Researcher: The target is a bacterial GCN5 family acetyltransferase: MNNFVISKDKSLLELDTIYSWLQHSYWASKRSKNKIKKSIENSVCYGVYDGDKQIGFARVITDWTVMYWLCDVIIDEKYRGQGIGKKLIEEVIHDDDFKDLFGYLGTKDAHTFYEAFGFVQEQEKVMIRTPDYLRNE

The starting design is a 66-residue minibinder: VKSDPELSQEEREALVQEALQMMFGNEDPEAKELKRRLLRAFGRGEPILPIIEEMEQLLERQAAQQ

A model of the two together, with the target as the first chain:
């Protein structure tokens, strides 16, 4: 049986590992290491650990009162297909800090995965503003 | 020093989570190394209780330095 540990202790996070994962993501491939570090400092972060090796990550932006935004969910490629992502999302949605809040996320291709946890596709109520430095490219 | 072979997997998980909470956010280099050692031992099925005792001793020393 696998002995994975999920923890919100940021001192355990491996910044270089998280950076490498985000560099290969479709949503954050241009995010600098300094931006990643700053985002971690300003969020609730979950790490998943196999022994002392970080194998997963999730980041939650929240006001603690009304809503949260679930971001940057990643499972190490070598560990996918083992239910680890499911356990990670269950940890987030059942967290006493979040269980009674509105939960938001964006996803390109994982809709069915998140629907299993009660997330519902809402196309009419969400608006996106692209930052100015990206609009003229 | 004794191993902890009588602990169930559920008991081992609970003890690890409690110990990590005890040192939550502690950035002291010794504390960070103990947290990593705890995770390694847990992942390998090795004894965890001696490491938890070391963590408790470190916290006692840190408190005494206040």
């Amino acid at each position: 049986m696998n002995n994975f540990v999920i923890s919100k202790d940021k001192s355990l996070l491996e910044l270089d590992t998280i950076y490498s994962w985000l560099q290969h993501s479709y949503w954050a491939s241009k995010r600098s290491k300094n931006k990643i570090k700053k985002s971690i400092e300003n969020s609730v972060c979950y790490g998943v650990y196999d022994g002392d090796k970080q194998i997963g990550f999730a980041r939650v932006i929240t006001d603690w009162t009304v809503m949260y935004w679930l971001c940057d969910v990643i499972i190490d490629e070598k560990y996918r297909g083992q239910g680890i992502g499911k356990k990670l999302i269950e940890e987030v949605i059942h967290d006493d800090d979040f269980k009674d809040l509105f939960g938001y996320l964006g996803t390109k291709d994982a809709h069915t995965f998140y629907e299993a946890f009660g997330f519902v596709q809402e196309q009419e109520k969400v608006m996106i503003r692209t930052p100015d430095y990206l609009r003229n490219e | 020093v004794k191993s902890d072979p009588e602990l169930s997997q559920e008991e081992r998980e609970a003890l690890v989570q409690e110990a990590l909470q005890m040192m939550f956010g502690n950035e002291d280099p010794e504390a960070k190394e103990l947290k990593r050692r705890l995770l390694r031992a847990f992942g390998r099925g090795e004894p965890i209780l001696p490491i938890i005792e070391e963590m408790e001793q470190l916290l006692e020393r840190q408190a005494a330095q206040q």

Where do they meet?

Modeller: All structures and binding effects here are computed, and none comes from a laboratory measurement. The site spans the target's N-terminal stretch, from Asn2 to Leu12, and a strand and loop from Tyr49 to Asp52.

The binder's second helix lays Leu39 against target Val5, Leu12, Tyr49 and Asp52, and Phe42 against target Asn3 and Val5. Its Lys35 and Arg40 form salt bridges with target Asp9 and Asp52, respectively. Binder Phe24, Gly25 and Glu27, in a loop, meet target Lys8, Asp9 and Ser11, while Gln9 in the first helix hydrogen-bonds to target Asn3.

Researcher: What happens when the binder takes Met23Ala/Ile51Val?

Modeller: It is predicted to bind better and becomes the best design so far. Both side chains shrink, but the contacts do not explain the gain. Binder position 23, in the first helix, only grazes target Asp9 before and after, and position 51, in the third, has no lasting contact with the target.

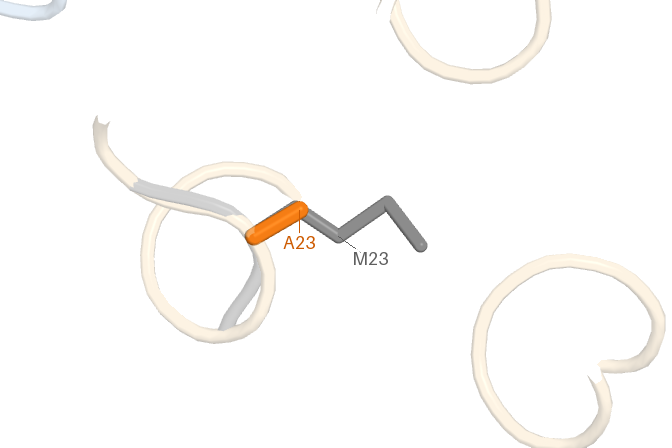
Met23Ala, with no target residue near enough to draw; close-ups show the old side chain in gray, the new in orange and target residues in blue. In every panel, a dashed line is a polar contact in that particular model; a bond that most other predictions lack is treated as absent in the text.

Researcher: With those two mutations kept, what about Phe24Arg?

Modeller: That design is inferior by the score. The binder's loop phenylalanine rests against target Lys8 and Asp9. Arginine does too, but brings a positive charge close to Lys8. Repulsion may outweigh any attraction to the neighbouring aspartate, a cost the neutral ring avoids.

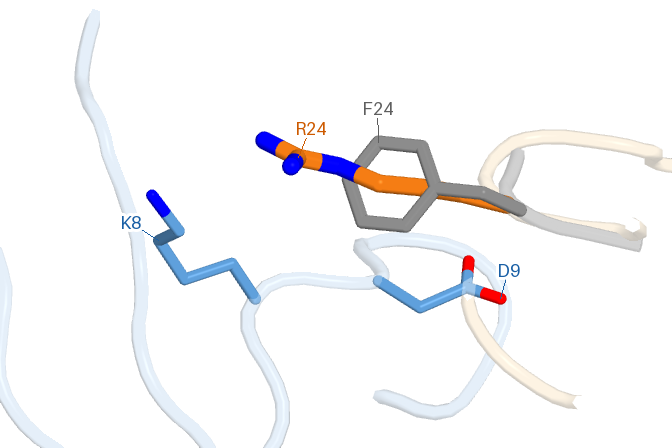
Phe24Arg with target Lys8 and Asp9.

Researcher: How does Gln17Met/Gly25Arg/Leu39Ser compare with the best design so far?

Modeller: It is predicted to bind far worse, with no reliable placement on the target. Binder Gln17 only brushed target Val5 and Ile6, but Gly25 made a backbone hydrogen bond to target Asp9, and Leu39 covered target Val5, Leu12 and Tyr49. Serine is small and polar for that hydrophobic patch, and arginine could restrict a loop shape that glycine allows. Either might be responsible.

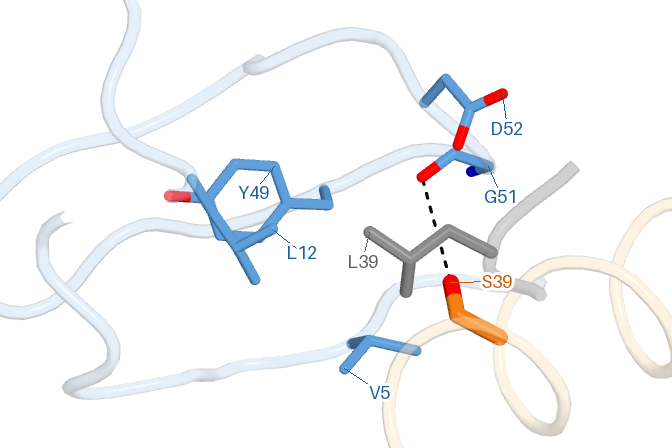
Leu39Ser with target Val5, Leu12, Tyr49, Gly51 and Asp52.

Researcher: And Lys35Phe/Leu39Asn, both in the second helix?

Modeller: By the score it is far inferior, and its position on the target is uncertain. Binder Lys35 paired with target Asp9, hydrogen-bonded to Ser11 and leaned on Leu12. Phenylalanine cannot supply either polar interaction. Asparagine at 39 is near leucine's size but offers an amide to a greasy surface. The two effects cannot be separated.

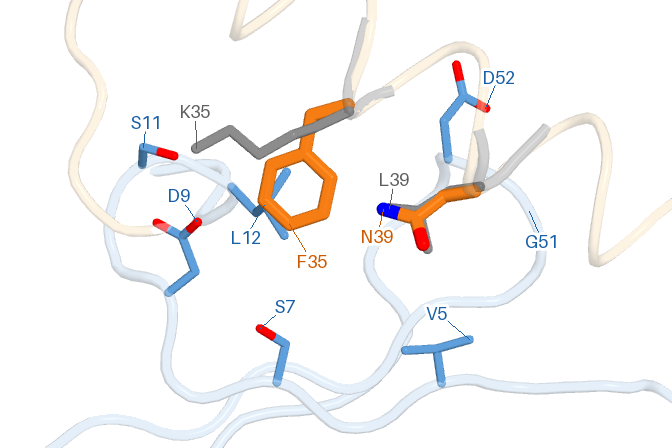
Lys35Phe/Leu39Asn laid onto the earlier design's pose, with target Val5, Asp9, Ser11 and Leu12 among the residues drawn.

Researcher: What does Asn26Ser/Arg40His do?

Modeller: Predicted binding is much worse, and no dependable pose emerges. Binder Asn26, in the loop, hardly reached target Ser11, whereas Arg40 lay against target Asp52 and formed a salt bridge with it. Histidine is shorter and mostly neutral, so losing that pairing is a plausible cause, though the loop mutation may contribute.

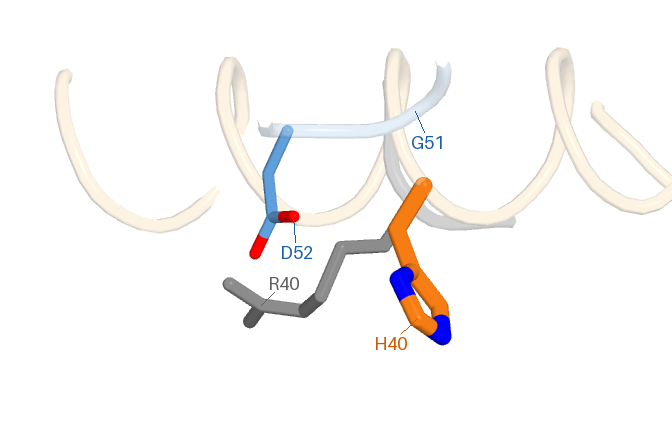
Arg40His with target Gly51 and Asp52.

Researcher: How does Val16Ala/Glu27Asp/Leu39Phe fare?

Modeller: It is far inferior by the score and cannot be placed with confidence. In the binder, Val16 skimmed target Val5, Glu27 rested on target Ser11, and Leu39 sat on the hydrophobic patch. Phenylalanine is hydrophobic too, so its broad, rigid ring may simply fit badly, but the two shortened side chains could also be at fault.

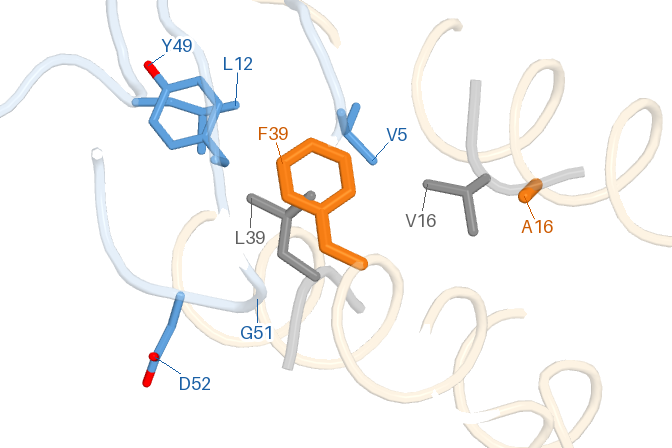
Val16Ala and Leu39Phe with target Val5, Leu12, Tyr49, Gly51 and Asp52.

Researcher: What about Gly43Lys on its own?

Modeller: It is predicted to bind worse. Glycine, in the binder's second helix, scarcely met target Asn3 and Gly51. Lysine lies against target Asp50 and Gly51 and forms a salt bridge with Asp50. Binder Arg36 also gains contact with target Asp52, and binder Leu39 with target Gly51. These additions look favourable and do not account for the decline.

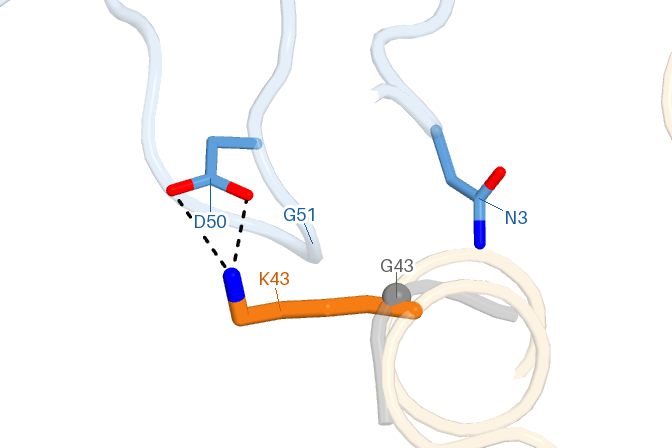
Gly43Lys with target Asn3, Asp50 and Gly51.

Researcher: And the neighbouring pair, Leu39Asn/Arg40Thr?

Modeller: The design is far inferior by the score, with no trustworthy pose. It gives up both the leucine that covered target Val5, Leu12 and Tyr49 and the arginine that paired with target Asp52. Asparagine is polar and threonine is short and uncharged, so neither seems equipped for the job it inherits.

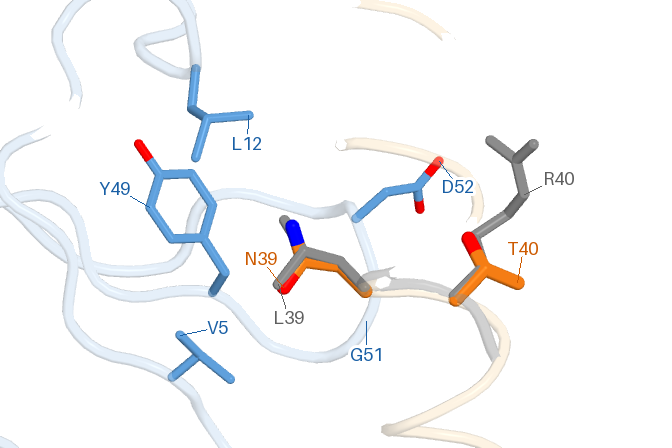
Leu39Asn/Arg40Thr laid onto the earlier design's pose, with target Val5, Leu12, Tyr49, Gly51 and Asp52.

Researcher: What comes of Glu13Asp/Phe42Leu?

Modeller: It is predicted to bind far worse, and the binding arrangement is unresolved. Binder Glu13, in the first helix, had no persistent target contact, while Phe42 lay across target Asn3 and Val5. That points toward the lost ring, since leucine offers a smaller surface, although aspartate could also weaken the helix.

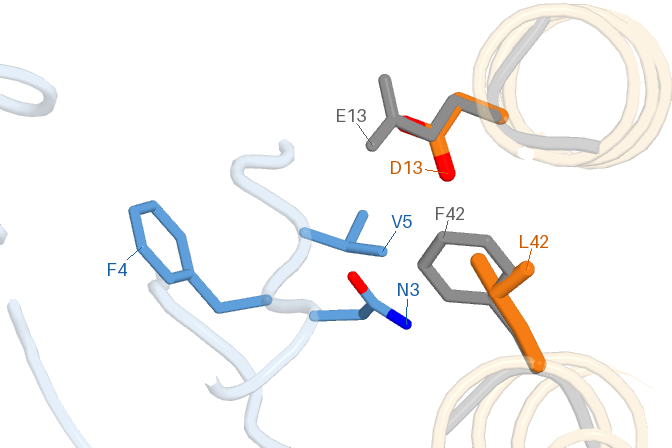
Glu13Asp/Phe42Leu laid onto the earlier design's pose, with target Asn3, Phe4 and Val5.

Researcher: What does Glu13His do?

Modeller: It is far superior by the score and becomes the best design so far. Where glutamate made no steady contact, histidine packs against target Asn2, hydrogen-bonds to it, and makes another hydrogen bond to the backbone of target Phe4. Its ring combines a flat surface with nitrogens that can donate or accept hydrogen bonds, which probably suits this polar stretch.

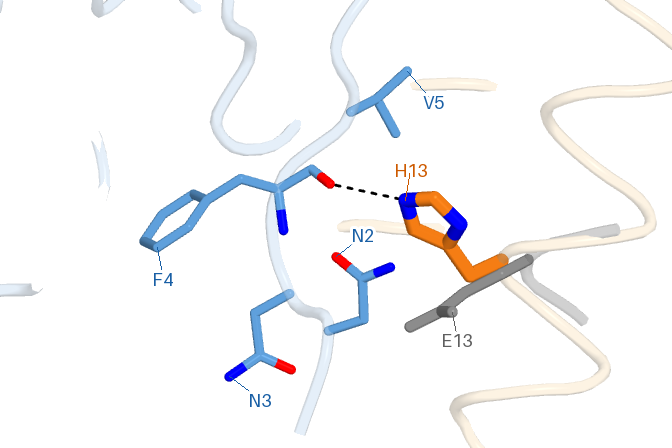
Glu13His with target Asn2, Asn3, Phe4 and Val5.

Researcher: With His13 carried forward, how about Leu20Tyr/Arg40Gln/Gly43Ala?

Modeller: The prediction is for much worse binding, without a convincing pose. Binder Leu20, in the first helix, lightly touched target Val5, Asp9 and Leu12, and tyrosine may crowd that space. Glutamine at 40 lacks the charge to pair with target Asp52. Alanine adds a methyl where binder Gly43 grazed target Gly51. No single mutation can be blamed.

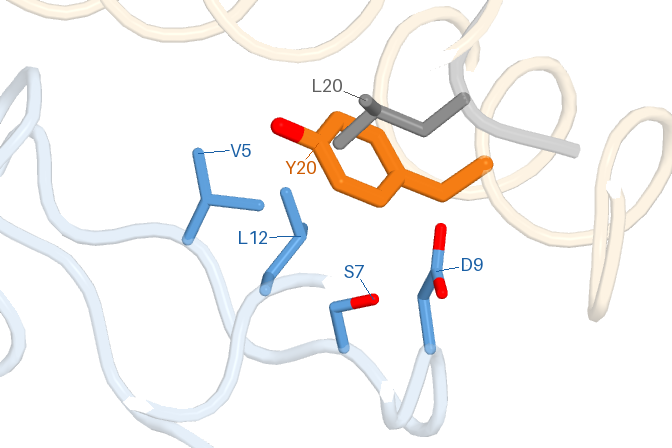
Leu20Tyr with target Val5, Ser7, Asp9 and Leu12.

Researcher: And Glu10Asp?

Modeller: It is about level by the score, so Glu10 stays. The glutamate, in the binder's first helix, had no stable target contact, and the shorter aspartate hydrogen-bonds to target Asn2. An exposed hydrogen bond competes with water, which may be why it adds no clear benefit.

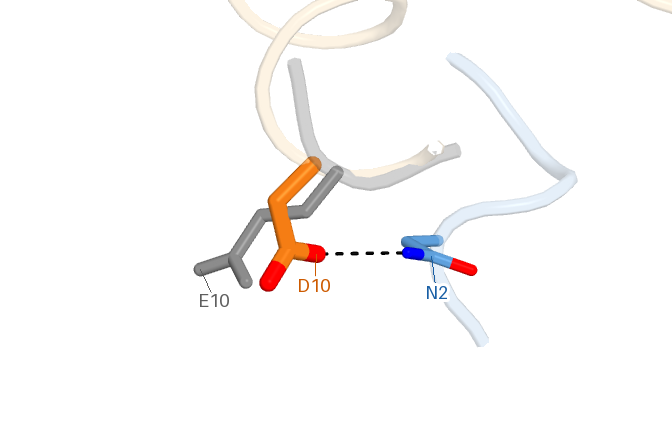
Glu10Asp with target Asn2.

Researcher: What happens with Lys32Ile/Arg36Lys/Gly43Lys?

Modeller: This design is predicted to bind better, and it is now the best design so far. All three sit in the binder's second helix. Ile32 rests on target Ser11, as lysine did. Arg36 brushed target Ser11 through Glu14 and also Asp52, whereas Lys36 settles against Asp52. Lys43 again contacts target Asp50 and Gly51, with a salt bridge to Asp50, and binder Leu39 gains contact with target Gly51.

Lysines suit this acidic region in principle, but Gly43Lys alone was inferior by the score before His13 was present. The credit belongs to the combination in this background.

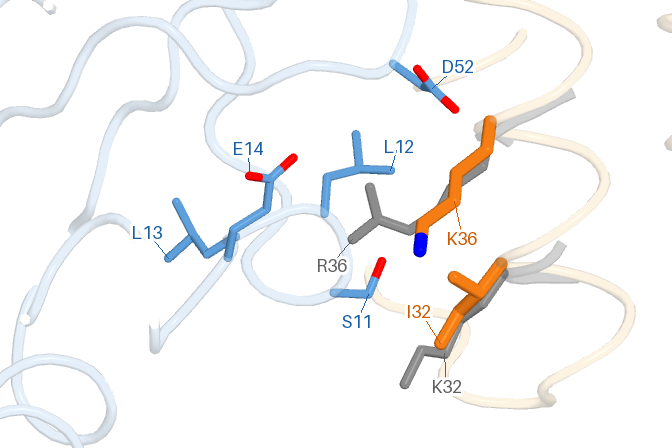
Lys32Ile and Arg36Lys with target Ser11, Leu12, Leu13, Glu14 and Asp52.

Researcher: Keeping those three, what about Gln17Thr/Phe24Arg/Glu27Asp?

Modeller: It is inferior by the score. Binder Gln17 by now hydrogen-bonds to the backbone of target Ile6, and the shorter threonine loses that bond, merely grazing target Val5. Arg24 again puts positive charge beside target Lys8, and Asp27 largely withdraws from target Ser11. Binder Val16, Leu20 and Lys35 gain packing against target Val5, Leu12 and Asp9, respectively, apparently too little to compensate.

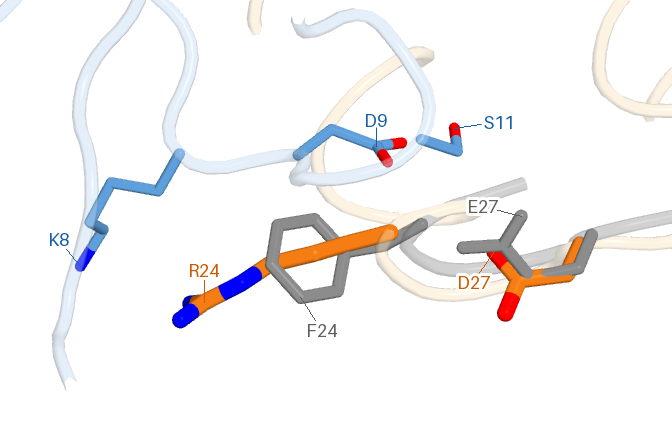
Phe24Arg and Glu27Asp with target Lys8, Asp9 and Ser11.

Researcher: What is the effect of Phe42Ala?

Modeller: It is predicted to bind far worse, and here the mutation is isolated. The ring covered target Asn3 and Val5, while alanine keeps no steady contact. Binder Gln9 also loses its hydrogen bonds to target Asn3 and the Asn2 backbone, and binder His13 stops packing on Asn2. Binder Lys35 gains contact with target Leu12, but that seems small recompense. The ring probably helps hold the target's N-terminal stretch against the first helix.

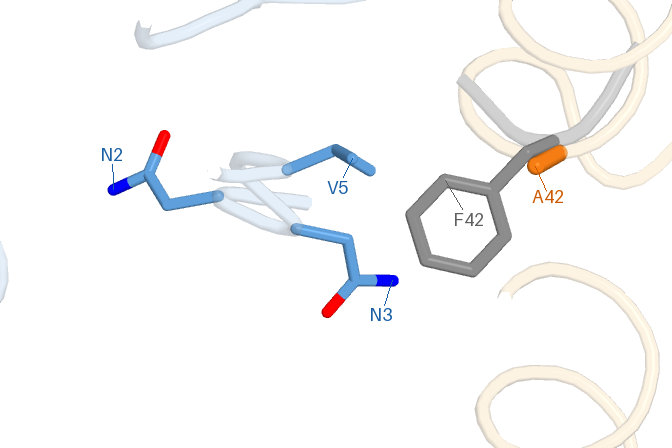
Phe42Ala with target Asn2, Asn3 and Val5.

Researcher: And Glu10Ala/Phe42His/Lys43Ile?

Modeller: By the score, it is far inferior. Ala10 loses a glancing contact with target Asn2. His42, smaller and more polar than phenylalanine, hardly reaches target Asn3 and Val5. Ile43 still meets target Gly51 but cannot form the salt bridge to Asp50. Binder Gln9 and His13 lose their hydrogen bonds to the target backbone, and His13 its packing on Asn2. This resembles Phe42Ala, though three mutations share the result.

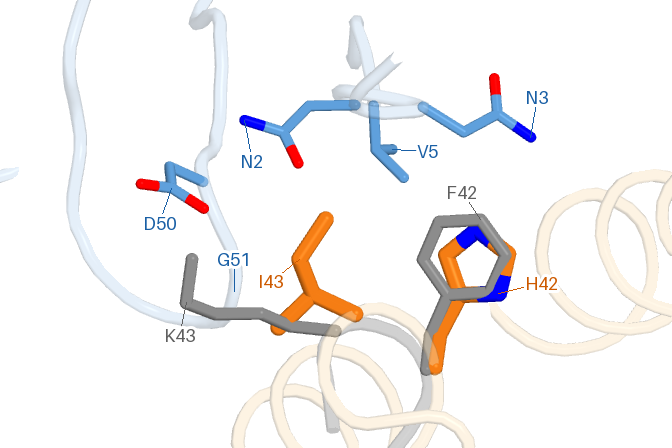
Phe42His and Lys43Ile with target Asn2, Asn3, Val5, Asp50 and Gly51.

Researcher: How does Gln21Arg fare?

Modeller: Predicted binding is essentially unchanged, and Gln21 stays. Neither side chain at this position in the binder's first helix keeps contact with the target, so the added charge presumably has little to act on.

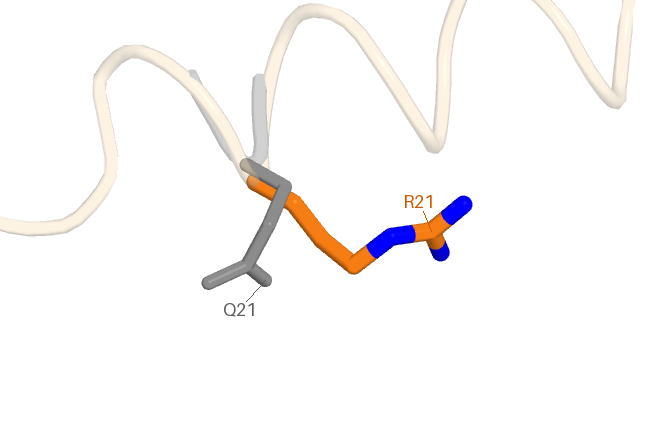
Gln21Arg, with no target residue close enough to draw.

Researcher: What about Glu10Ser/Arg40Asp/Phe42Tyr?

Modeller: It is predicted to bind much worse. Ser10 loses the faint contact with target Asn2. Asp40 still lies against target Asp52 and hydrogen-bonds to its backbone, but like charges now replace the salt bridge. Tyr42 keeps the packing on target Asn3 and Val5, yet binder Gln9 loses its hydrogen bond to Asn3, and binder His13 lets go of Asn2 and the Phe4 backbone. Charge reversal is a likely contributor, although the extra hydroxyl at 42 may matter too.

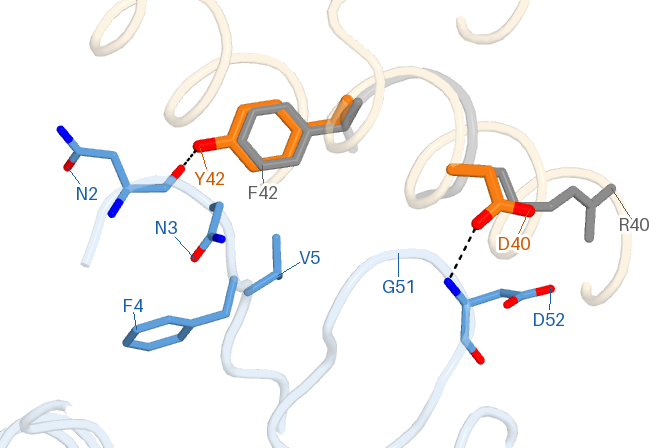
Arg40Asp and Phe42Tyr with target Asn2, Asn3, Phe4, Val5, Gly51 and Asp52.

Researcher: Which design comes out best overall?

Modeller: The one carrying Glu13His/Met23Ala/Lys32Ile/Arg36Lys/Gly43Lys/Ile51Val. It is predicted to bind far better than the starting design, with a confidently modelled interface.

Its sequence is: VKSDPELSQEERHALVQEALQMAFGNEDPEAIELKKRLLRAFKRGEPILPVIEEMEQLLERQAAQQ

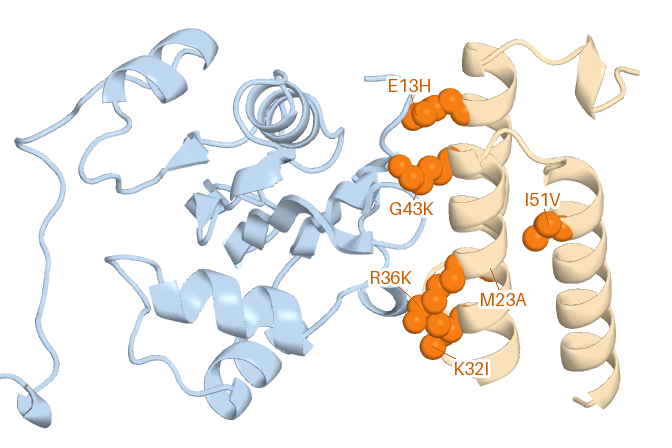
The whole final complex, with the target pale blue, the binder pale orange and side chains that differ from the start as orange spheres.

Researcher: So what does this target want from a binder?

Modeller: The predictions favor hydrophobic packing surrounded by well-placed polar groups. Binder Phe42 covers target Asn3 and Val5, and Leu39 covers target Val5, Leu12 and Tyr49. Every design replacing either fared far worse, though only Phe42Ala stood alone.

Along the target's N-terminal stretch, they favor hydrogen-bonding side chains at binder positions 9, 13 and 17, with histidine at 13 giving the clearest single gain. They also favor positive side chains facing the target's aspartates: Lys35 for Asp9, Arg40 for Asp52 and, in combination with Ile32 and Lys36, Lys43 for Asp50. The binder's loop keeps Phe24, Gly25 and Glu27 against target Lys8, Asp9 and Ser11.

The predictions argue against shrinking the ring at binder position 42, putting polar residues at 39, removing or reversing the charge at 40, and placing a positive charge at 24 beside target Lys8.